# Swaps in an antibody Fv against a Kineosporia DivIVA domain-containing protein

The starting design was an antibody Fv, numbered here sequentially along each chain: VH: QVQLVQSGAEVKKPGASVKVSCKASGYTFTDRAIHWVRQAPGQGLEWMGRIMPRNGGTKYAPRLQDRVTMTRDTSTSTVYMELSSLRSEDTAVYYCARPAVFMGIAYWGQGTTVTVSS VL: DVVMTQSPLSLPVTLGQPASISCKSSQSLLFDGQSIGLHWFQQRPGQSPRRLIYKVSNRDSGVPDRFSGSGSGTDFTLKISRVEAEDVGVYYCMQNLQTPYTFGQGTRLEIK

Its target came from a Kineosporia DivIVA domain-containing protein: MAKKLFPVVLRGYDTDQIDELFTRIDEVLANGDADARAAVREELKSTVFTFAARGYPPTDVAMAVDQRLSALS

Co-folded model of the target and the binder:
């Protein structure tokens, strides 16, 4: 099983959604050019994270989003 | 360009199952969720769930979660939706759909009509 | 579940006149102080749905500027400044802030 980024809690962000988005962003951070970085930065800023009955804590996701936005700038 | 092409119409009896396919092209299949939405005749849209093709992870609408199964085959870029224990109220057009860059459903398949009648 | 309630359900409009469709959610769609999980779709007769407006007010590519969206919290509006014949169809709002995603009942726009 793939390792979860954070503990799973009641009423948190959809773990599959977060995992998929962060995987794509981290690939761009590792190997992307300036255009790719700009595109994923806009995607991350504008993404609506969906709540699920069980998911990632919103505070952990917010911190991880801020770290990635800083790295993409 | 993004295309979602679905399998053909189905006629089923109550109690049977149906499996609808949705073949994706024009993008990297594993990069985006595929959602399923259905529409009964003359009725509105009902979200059934979604699958993440990269890892196969699913979320289902609670009303359907005990009867719906979504799977994917990455080698053919195809997702499947199976609905079991069919009832007449499951008669609908079934759509697969994919989100665009700014989350939310943006690209739709052509629809698959499923008719459940005795 | 978040219930999305549209009004009116049937909207006959004279060509060239404005149209307005209301969508109300049973729970606030505010996310971090912003209402961004609300989207509008058009379904023309015999066709698959098409996204018109995403995140309350952003027109999708190829959508004419006579379509506009607004609102916040629980109250949202789709406006068509001048209705054209090609606008006939059913309009749906949808929320994706939480699962399950839910649609409004639809508003059938017709030319009278």
């Amino acid at each position: 099983m793939a390792k979860k980024l954070f503990p799973v809690v009641l009423r948190g962000y959809d773990t599959d959604q977060i995992d998929e988005l962060f995987t794509r962003i981290d690939e761009v951070l590792a190997n992307g050019d300036a255009d790719a970085r700009a595109a994923v930065r806009e995607e991350l800023k504008s993404t609506v994270f969906t709540f699920a009955a069980r998911g990632y804590p919103p505070t952990d996701v917010a911190m991880a989003v801020d770290q990635r936005l800083s790295a993409l700038s | 360009q993004v295309q979602l092409v679905q399998s053909g119409a189905e006629v089923k009896k109550p109690g049977a199952s149906v499996k609808v396919s949705c073949k994706a092209s024009g993008y990297t299949f594993t990069d985006r969720a595929i959602h399923w939405v259905r529409q009964a005749p003359g009725q509105g849209l009902e979200w059934m769930g979604r699958i993440m093709p990269r890892n196969g992870g699913t979320k289902y609408a609670p009303r359907l979660q005990d009867r719906v199964t979504m799977t994917r085959d990455t080698s053919t870029s195809t997702v499947y939706m199976e609905l079991s224990s069919l009832r007449s109220e499951d008669t609908a057009v079934y759509y697969c759909a994919r989100p665009a860059v700014f989350m939310g459903i943006a690209y739709w398949g052509q629809g698959t009509t499923v008719t459940v009648s005795s | 579940d978040v219930v999305m309630t549209q009004s009116p359900l049937s909207l006959p409009v004279t060509l060239g006149q404005p149209a307005s469709i209301s969508c109300k959610s049973s729970q606030s769609l505010l996310f971090d102080g912003q209402s961004i999980g609300l989207h509008w779709f058009q379904q023309r007769p015999g066709q698959s749905p098409r996204r018109l407006i995403y995140k309350v007010s952003n027109r999708d590519s190829g959508v004419p500027d006579r379509f506009s969206g607004s609102g916040s919290g629980t109250d949202f509006t789709l406006k068509i400044s001048r209705v054209e014949a090609e606008d006939v169809g059913v309009y749906y709002c949808m929320q994706n802030l939480q699962t399950p995603y839910t649609f409004g009942q639809g508003t059938r726009l017709e030319i009278k």

The heavy chain faced an acidic stretch, where heavy-chain Arg50 formed salt bridges with target Asp14 and Asp16, and heavy-chain Met52 lay against a helix. Light-chain CDR-L3 hydrogen-bonded to target loop residues Arg11, Thr50 and Phe51. All structures and binding effects here were computed, and none was measured.

## 1. Heavy-chain G57K

Under G57K, predicted affinity moved downward. Heavy-chain Gly57 had grazed target Asp16. Lysine might have been expected to suit that acidic neighbor, but the design could not be placed reliably, leaving the loss unexplained.

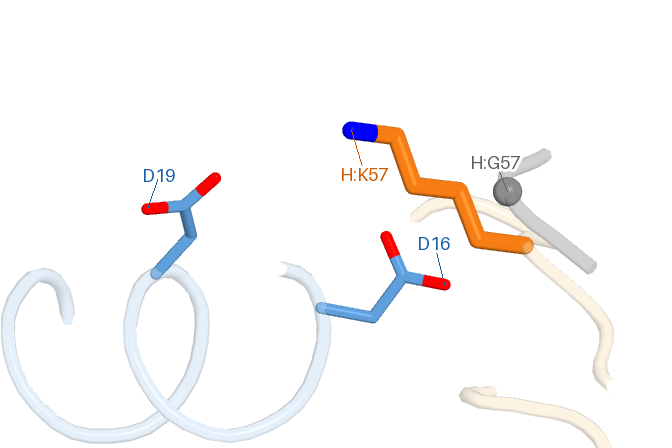
Heavy-chain G57K near target Asp16 and Asp19, with the old side chain gray, the new one orange and target residues blue. Each close-up shows one of several predicted models, with close polar atoms joined by dashes; the discussion ignores those that don't recur across predictions.

## 2. Heavy-chain M52F and F102D, light-chain T99Y

With M52F, F102D and T99Y, predicted affinity increased greatly, making this the running best. Light-chain Thr99 had only brushed the target. Tyr99 hydrogen-bonded to target Asp14, paired backbones with Phe51 and rested against Thr50 and Ala52. Light-chain Tyr101 also gained a hydrogen bond to target Gln17.

Heavy-chain Phe52 kept methionine's contacts with target Asp16, Gln17 and Glu20, while heavy-chain Asp102 gave up most contact with target Ser46. Tyrosine's reach across the loops seemed the likeliest contributor, though no swap was isolated.

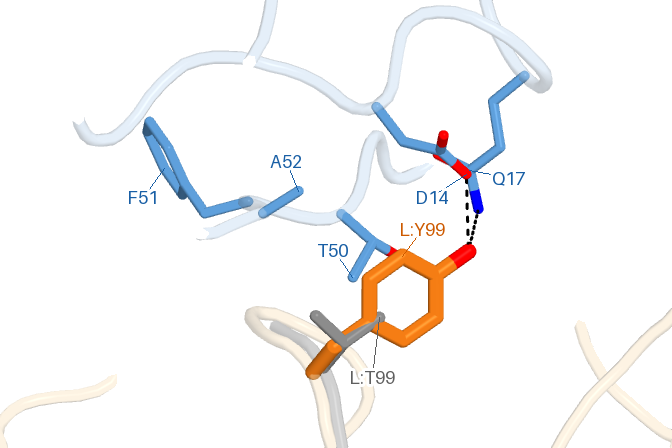
Light-chain T99Y with target Asp14, Gln17, Thr50, Phe51 and Ala52.

## 3. Light-chain F31L, N96T and Y99H

Bearing F31L, N96T and Y99H, the binder was predicted to bind less strongly. Light-chain Leu31 lost the packing against target Tyr13, and light-chain His99 lost the hydrogen bond to target Asp14 and contact with Ala52. Light-chain Thr96 preserved the backbone bond to target Thr50. The smaller side chains may have covered the loops less fully.

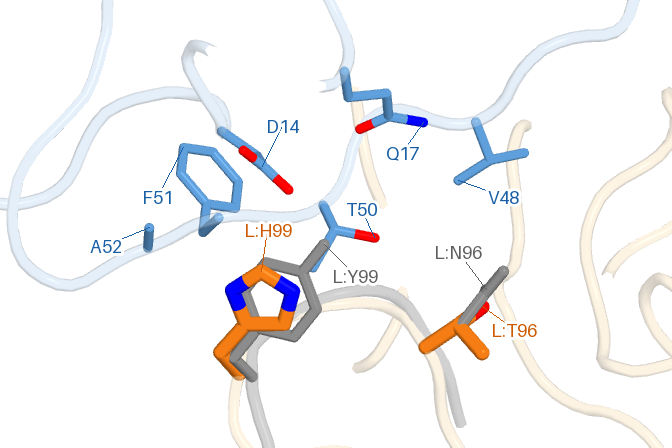
Light-chain Y99H and N96T near target Asp14, Thr50, Phe51 and Ala52.

## 4. Heavy-chain D102L, light-chain L97V and Y99F

Once edited by D102L, L97V and Y99F, the binder was expected to bind more weakly. Light-chain Phe99 packed as tyrosine had but lacked a hydroxyl for target Asp14. Light-chain Val97 kept its backbone bond to target Phe51 while losing the packing there, and heavy-chain Leu102 remained peripheral. Either light-chain loss could have mattered.

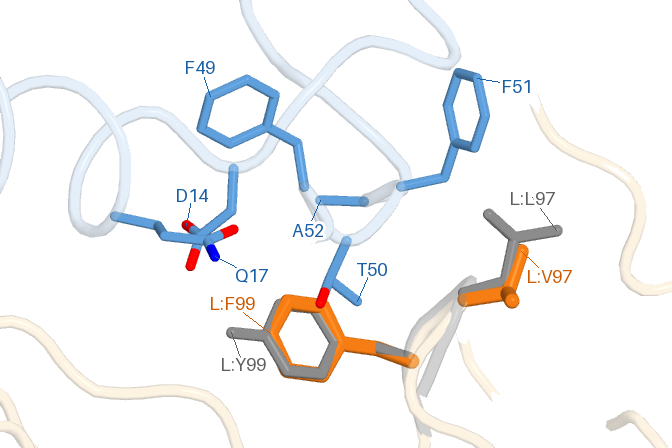
Light-chain Y99F and L97V near target Asp14, Thr50, Phe51 and Ala52.

## 5. Light-chain L97F

Under L97F, computed affinity rose, and the swap was carried forward. Like leucine, light-chain Phe97 paired backbones with target Phe51 and packed against it, but an aromatic ring plausibly fitted that aromatic neighbor better. Light-chain Phe31 meanwhile traded contact with target Tyr13 for Pro58.

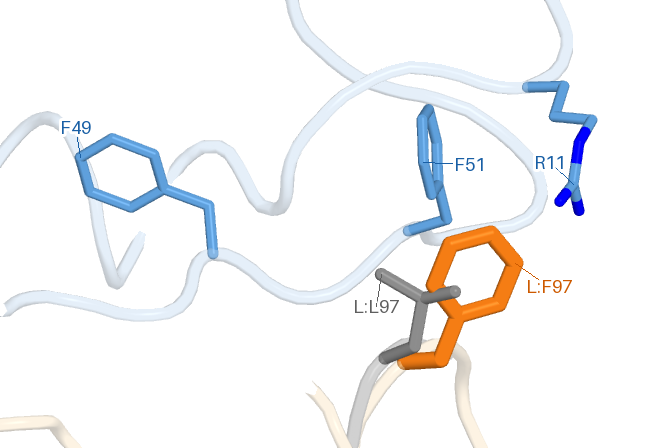
Light-chain L97F with target Arg11, Phe49 and Phe51.

## 6. Heavy-chain V101A

With V101A, predicted affinity roughly matched the running best, which stood. Heavy-chain Ala101 retained both the packing against target Glu43 and the backbone bond to Thr47, suggesting that valine's branches added little.

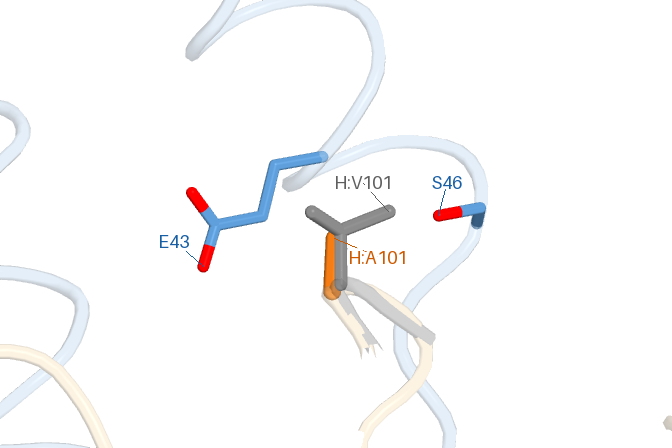
Heavy-chain V101A with target Glu43 and Ser46.

## 7. Light-chain Q98P

Bearing Q98P, the binder was predicted to bind far less strongly. Light-chain Gln98 had hydrogen-bonded to target Arg11 and leaned on Phe51, whereas proline only skimmed target Thr50 and Phe51. Losing the amide probably hurt, and proline may also have constrained the loop unfavorably.

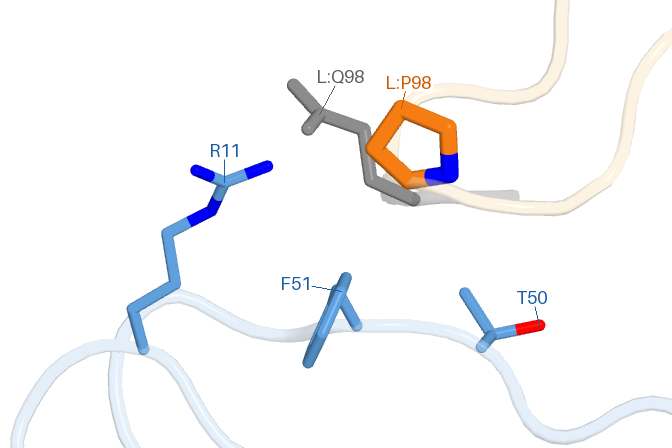
Light-chain Q98P with target Arg11, Thr50 and Phe51.

## 8. Heavy-chain R32D, R50A and V101R

Edited by R32D, R50A and V101R, the binder was expected to bind much more weakly. In the running best, heavy-chain Arg32 formed a salt bridge with target Glu43, as heavy-chain Arg50 did with target Asp14 and Asp16. Neither aspartate nor alanine could supply those positive charges, a plausible cause, although no dependable structure emerged.

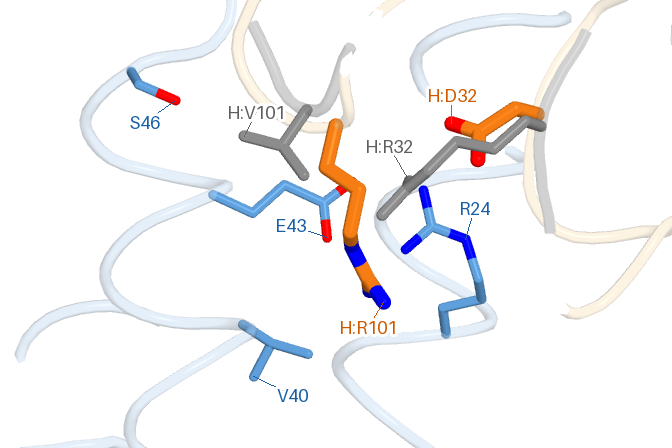
Heavy-chain V101R and R32D laid onto the earlier design's pose, near target Arg24, Val40, Glu43 and Ser46.

## 9. Heavy-chain G57L and V101L, light-chain Q98Y

Under G57L, V101L and Q98Y, modelled affinity fell sharply. The heavy-chain leucines added packing against target Asp16 and Glu42. However, heavy-chain Arg50 lost its salt bridge to target Asp16, and light-chain Tyr98 lacked glutamine's bond to target Arg11. The polar losses apparently outweighed the gains.

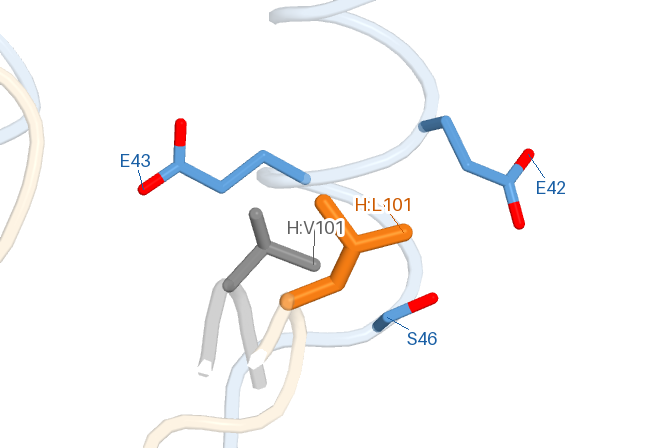
Heavy-chain V101L with target Glu42, Glu43 and Ser46.

## 10. Heavy-chain F52K, light-chain N96I and Q98W

With F52K, N96I and Q98W, predicted affinity dropped far below the running best. The binder sat differently, with heavy-chain Lys52 forming salt bridges to target Asp16 and Asp19. Light-chain Ile96 lost hold of target Thr50, and light-chain Trp98 lay against target Arg11 and Ala53 without glutamine's hydrogen bond. The new charge pairs seemed unable to compensate for the disturbed CDR-L3 contacts.

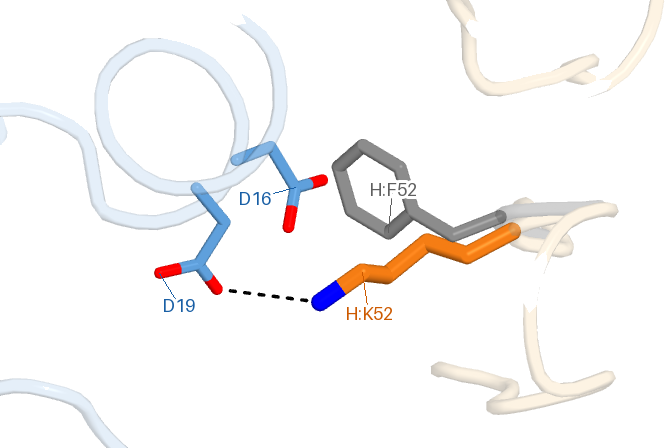
Heavy-chain F52K near target Asp16 and Asp19, with the old binder laid onto the new pose.

## 11. Heavy-chain M103N

Bearing M103N, the binder was predicted to bind more strongly and became the running best. Heavy-chain Met103 had touched target Gln17, Leu21 and Thr47. Asn103 instead rested against target Val48 and hydrogen-bonded to its backbone, so a short amide apparently suited this loop edge. The bond from light-chain Tyr101 to target Gln17 disappeared, suggesting it was dispensable.

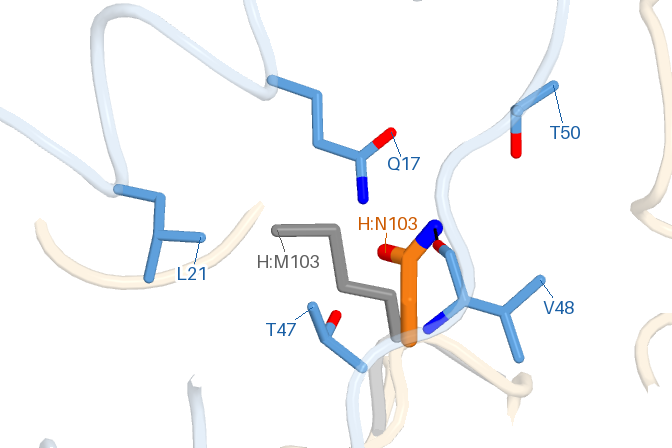
Heavy-chain M103N near target Gln17, Leu21, Thr47 and Val48.

## 12. Heavy-chain R54W

Edited by R54W, the binder was expected to bind about as strongly, and the swap was not kept. Heavy-chain Arg54 had paired with target Glu20 while sitting near the like-charged target Arg24. Tryptophan replaced both attraction and repulsion with packing against target Asp19, Glu20 and Thr23, seemingly an even trade.

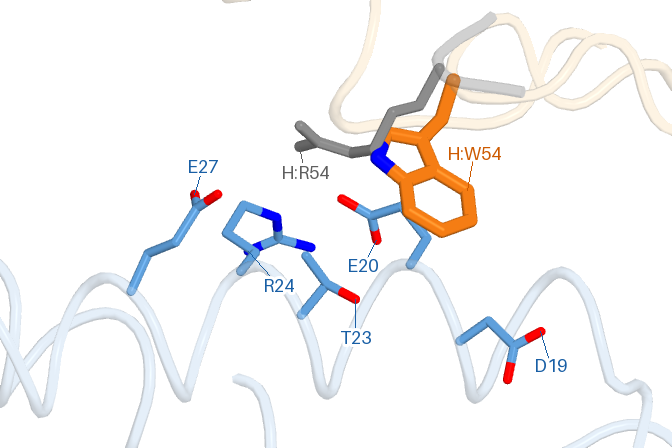
Heavy-chain R54W near target Asp19, Glu20, Thr23 and Arg24.

## 13. Light-chain Q27R

Under Q27R, predicted affinity hardly moved, and the running best stood. Light-chain Gln27 had scarcely reached target Arg11. Arginine brought a like charge close without evident cost, perhaps because solvent screened it.

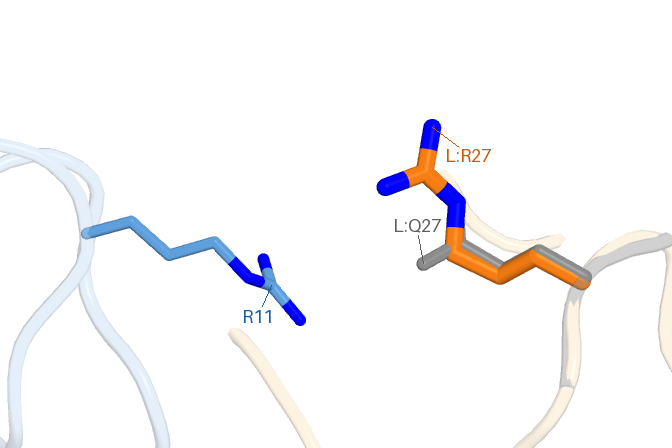
Light-chain Q27R with target Arg11.

## 14. Heavy-chain G57L, light-chain F97Y and Y99H

With G57L, F97Y and Y99H, computed affinity approximately matched the running best, which was retained. Heavy-chain Leu57 settled against target Asp16, and light-chain Tyr97 added a hydrogen bond to target Arg11. Light-chain His99 lost contact with target Ala52 but, unlike in design 3, kept the bond to Asp14, which may explain why it was tolerated.

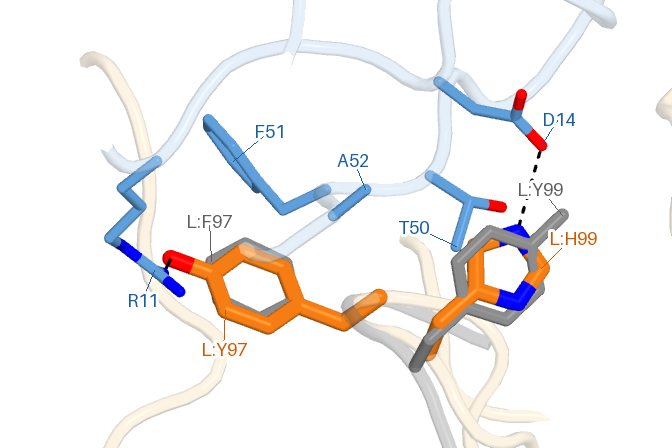
Light-chain Y99H and F97Y near target Arg11, Asp14, Phe51 and Ala52.

## 15. Heavy-chain V101E

Bearing V101E, the binder had essentially unchanged predicted strength, so valine stayed. Heavy-chain Glu101 still lay against target Glu43, despite their shared charge, and kept the backbone bond to target Thr47. As with alanine, the backbone seemed to matter most.

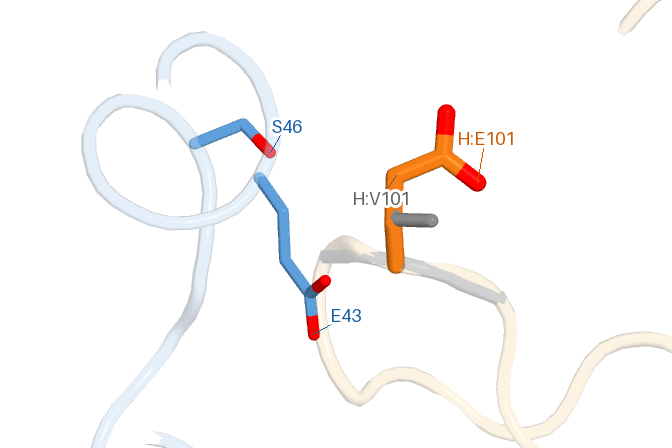
Heavy-chain V101E with target Glu43 and Ser46.

## 16. Heavy-chain T30N, light-chain K55F and Q98M

Edited by T30N, K55F and Q98M, the binder was expected to bind far more weakly. Heavy-chain Thr30 had been marginal, but light-chain Lys55 had bonded to the backbone of target Ser46, and light-chain Gln98 to target Arg11. Their nonpolar replacements presumably forfeited those bonds, though the modelled complex was too uncertain to tell.

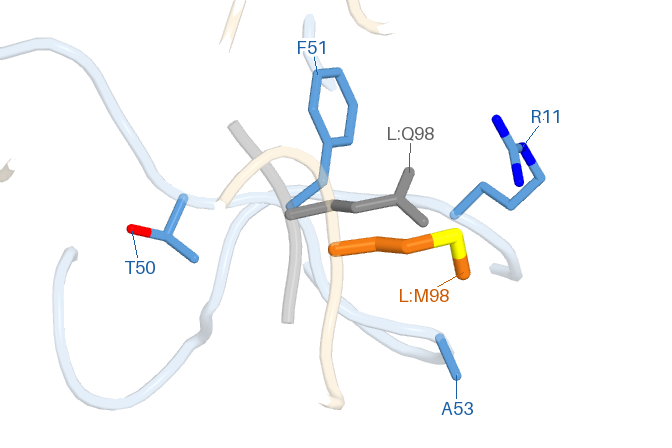
Light-chain Q98M with target Arg11, Thr50, Phe51 and Ala53.

## 17. Heavy-chain F52G, light-chain F31Y and Y99H

Under F52G, F31Y and Y99H, predicted affinity stayed about level, and none was adopted. Light-chain Tyr31 and His99 reproduced their predecessors' contacts, including the latter's bond to target Asp14. Heavy-chain Gly52 surrendered nearly all its helix packing. New salt bridges from heavy-chain Asp31 and Arg54 to target Arg24 and Glu27, respectively, may have compensated.

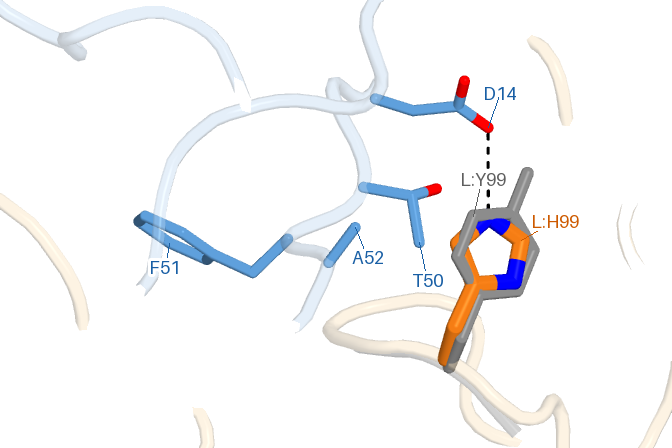
Light-chain Y99H with target Asp14, Thr50, Phe51 and Ala52.

## 18. Light-chain K55L, F97R and Y99R

With K55L, F97R and Y99R, predicted affinity decreased greatly. No trustworthy placement was obtained. The swaps removed the amine that had bonded to target Ser46 and the rings that had covered target Thr50 to Ala52, a surface probably ill suited to flexible, charged arginines.

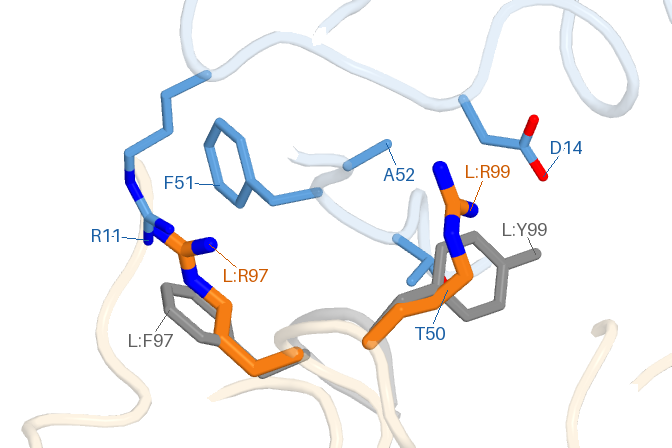
Light-chain Y99R and F97R laid onto the earlier design's pose, near target Arg11, Asp14, Thr50 and Phe51.

## The best design and what the target favored

Design 11 ranked best overall, with predicted binding far stronger than at the start. It carried heavy-chain M52F, F102D and M103N, and light-chain L97F and T99Y.

Its sequence was: VH: QVQLVQSGAEVKKPGASVKVSCKASGYTFTDRAIHWVRQAPGQGLEWMGRIFPRNGGTKYAPRLQDRVTMTRDTSTSTVYMELSSLRSEDTAVYYCARPAVDNGIAYWGQGTTVTVSS VL: DVVMTQSPLSLPVTLGQPASISCKSSQSLLFDGQSIGLHWFQQRPGQSPRRLIYKVSNRDSGVPDRFSGSGSGTDFTLKISRVEAEDVGVYYCMQNFQYPYTFGQGTRLEIK

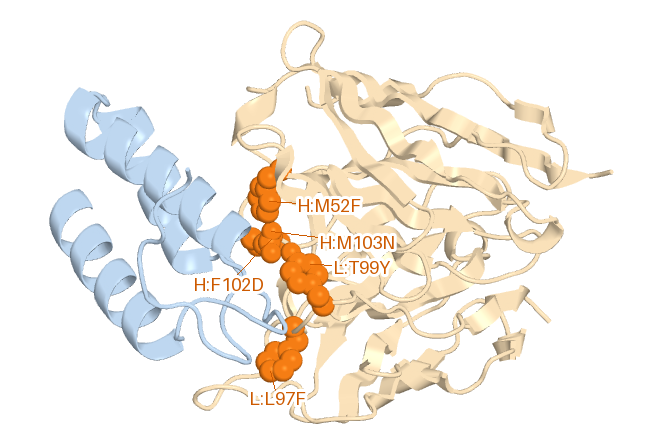
The final complex, with the target pale blue, the binder pale orange and side chains differing from the start as orange spheres.

The predictions favored a binder that followed the target's Thr47 to Ala52 loop with backbone hydrogen bonds and close packing. On the light chain, that meant an aromatic ring at 97 against target Phe51, glutamine at 98 for target Arg11, and a hydrogen-bonding ring at 99 for target Asp14, either tyrosine or, in some combinations, histidine. On the heavy chain, it meant asparagine at 103 for the backbone of target Val48. Heavy-chain Arg32 and Arg50 and light-chain Lys55 also appeared worth keeping, though none was changed alone.

Heavy-chain 54 accepted tryptophan, and heavy-chain 101 accepted alanine or glutamate. The predictions disfavored lysine at heavy-chain 57, the combination that put arginines at light-chain 97 and 99, and every design that replaced light-chain Gln98.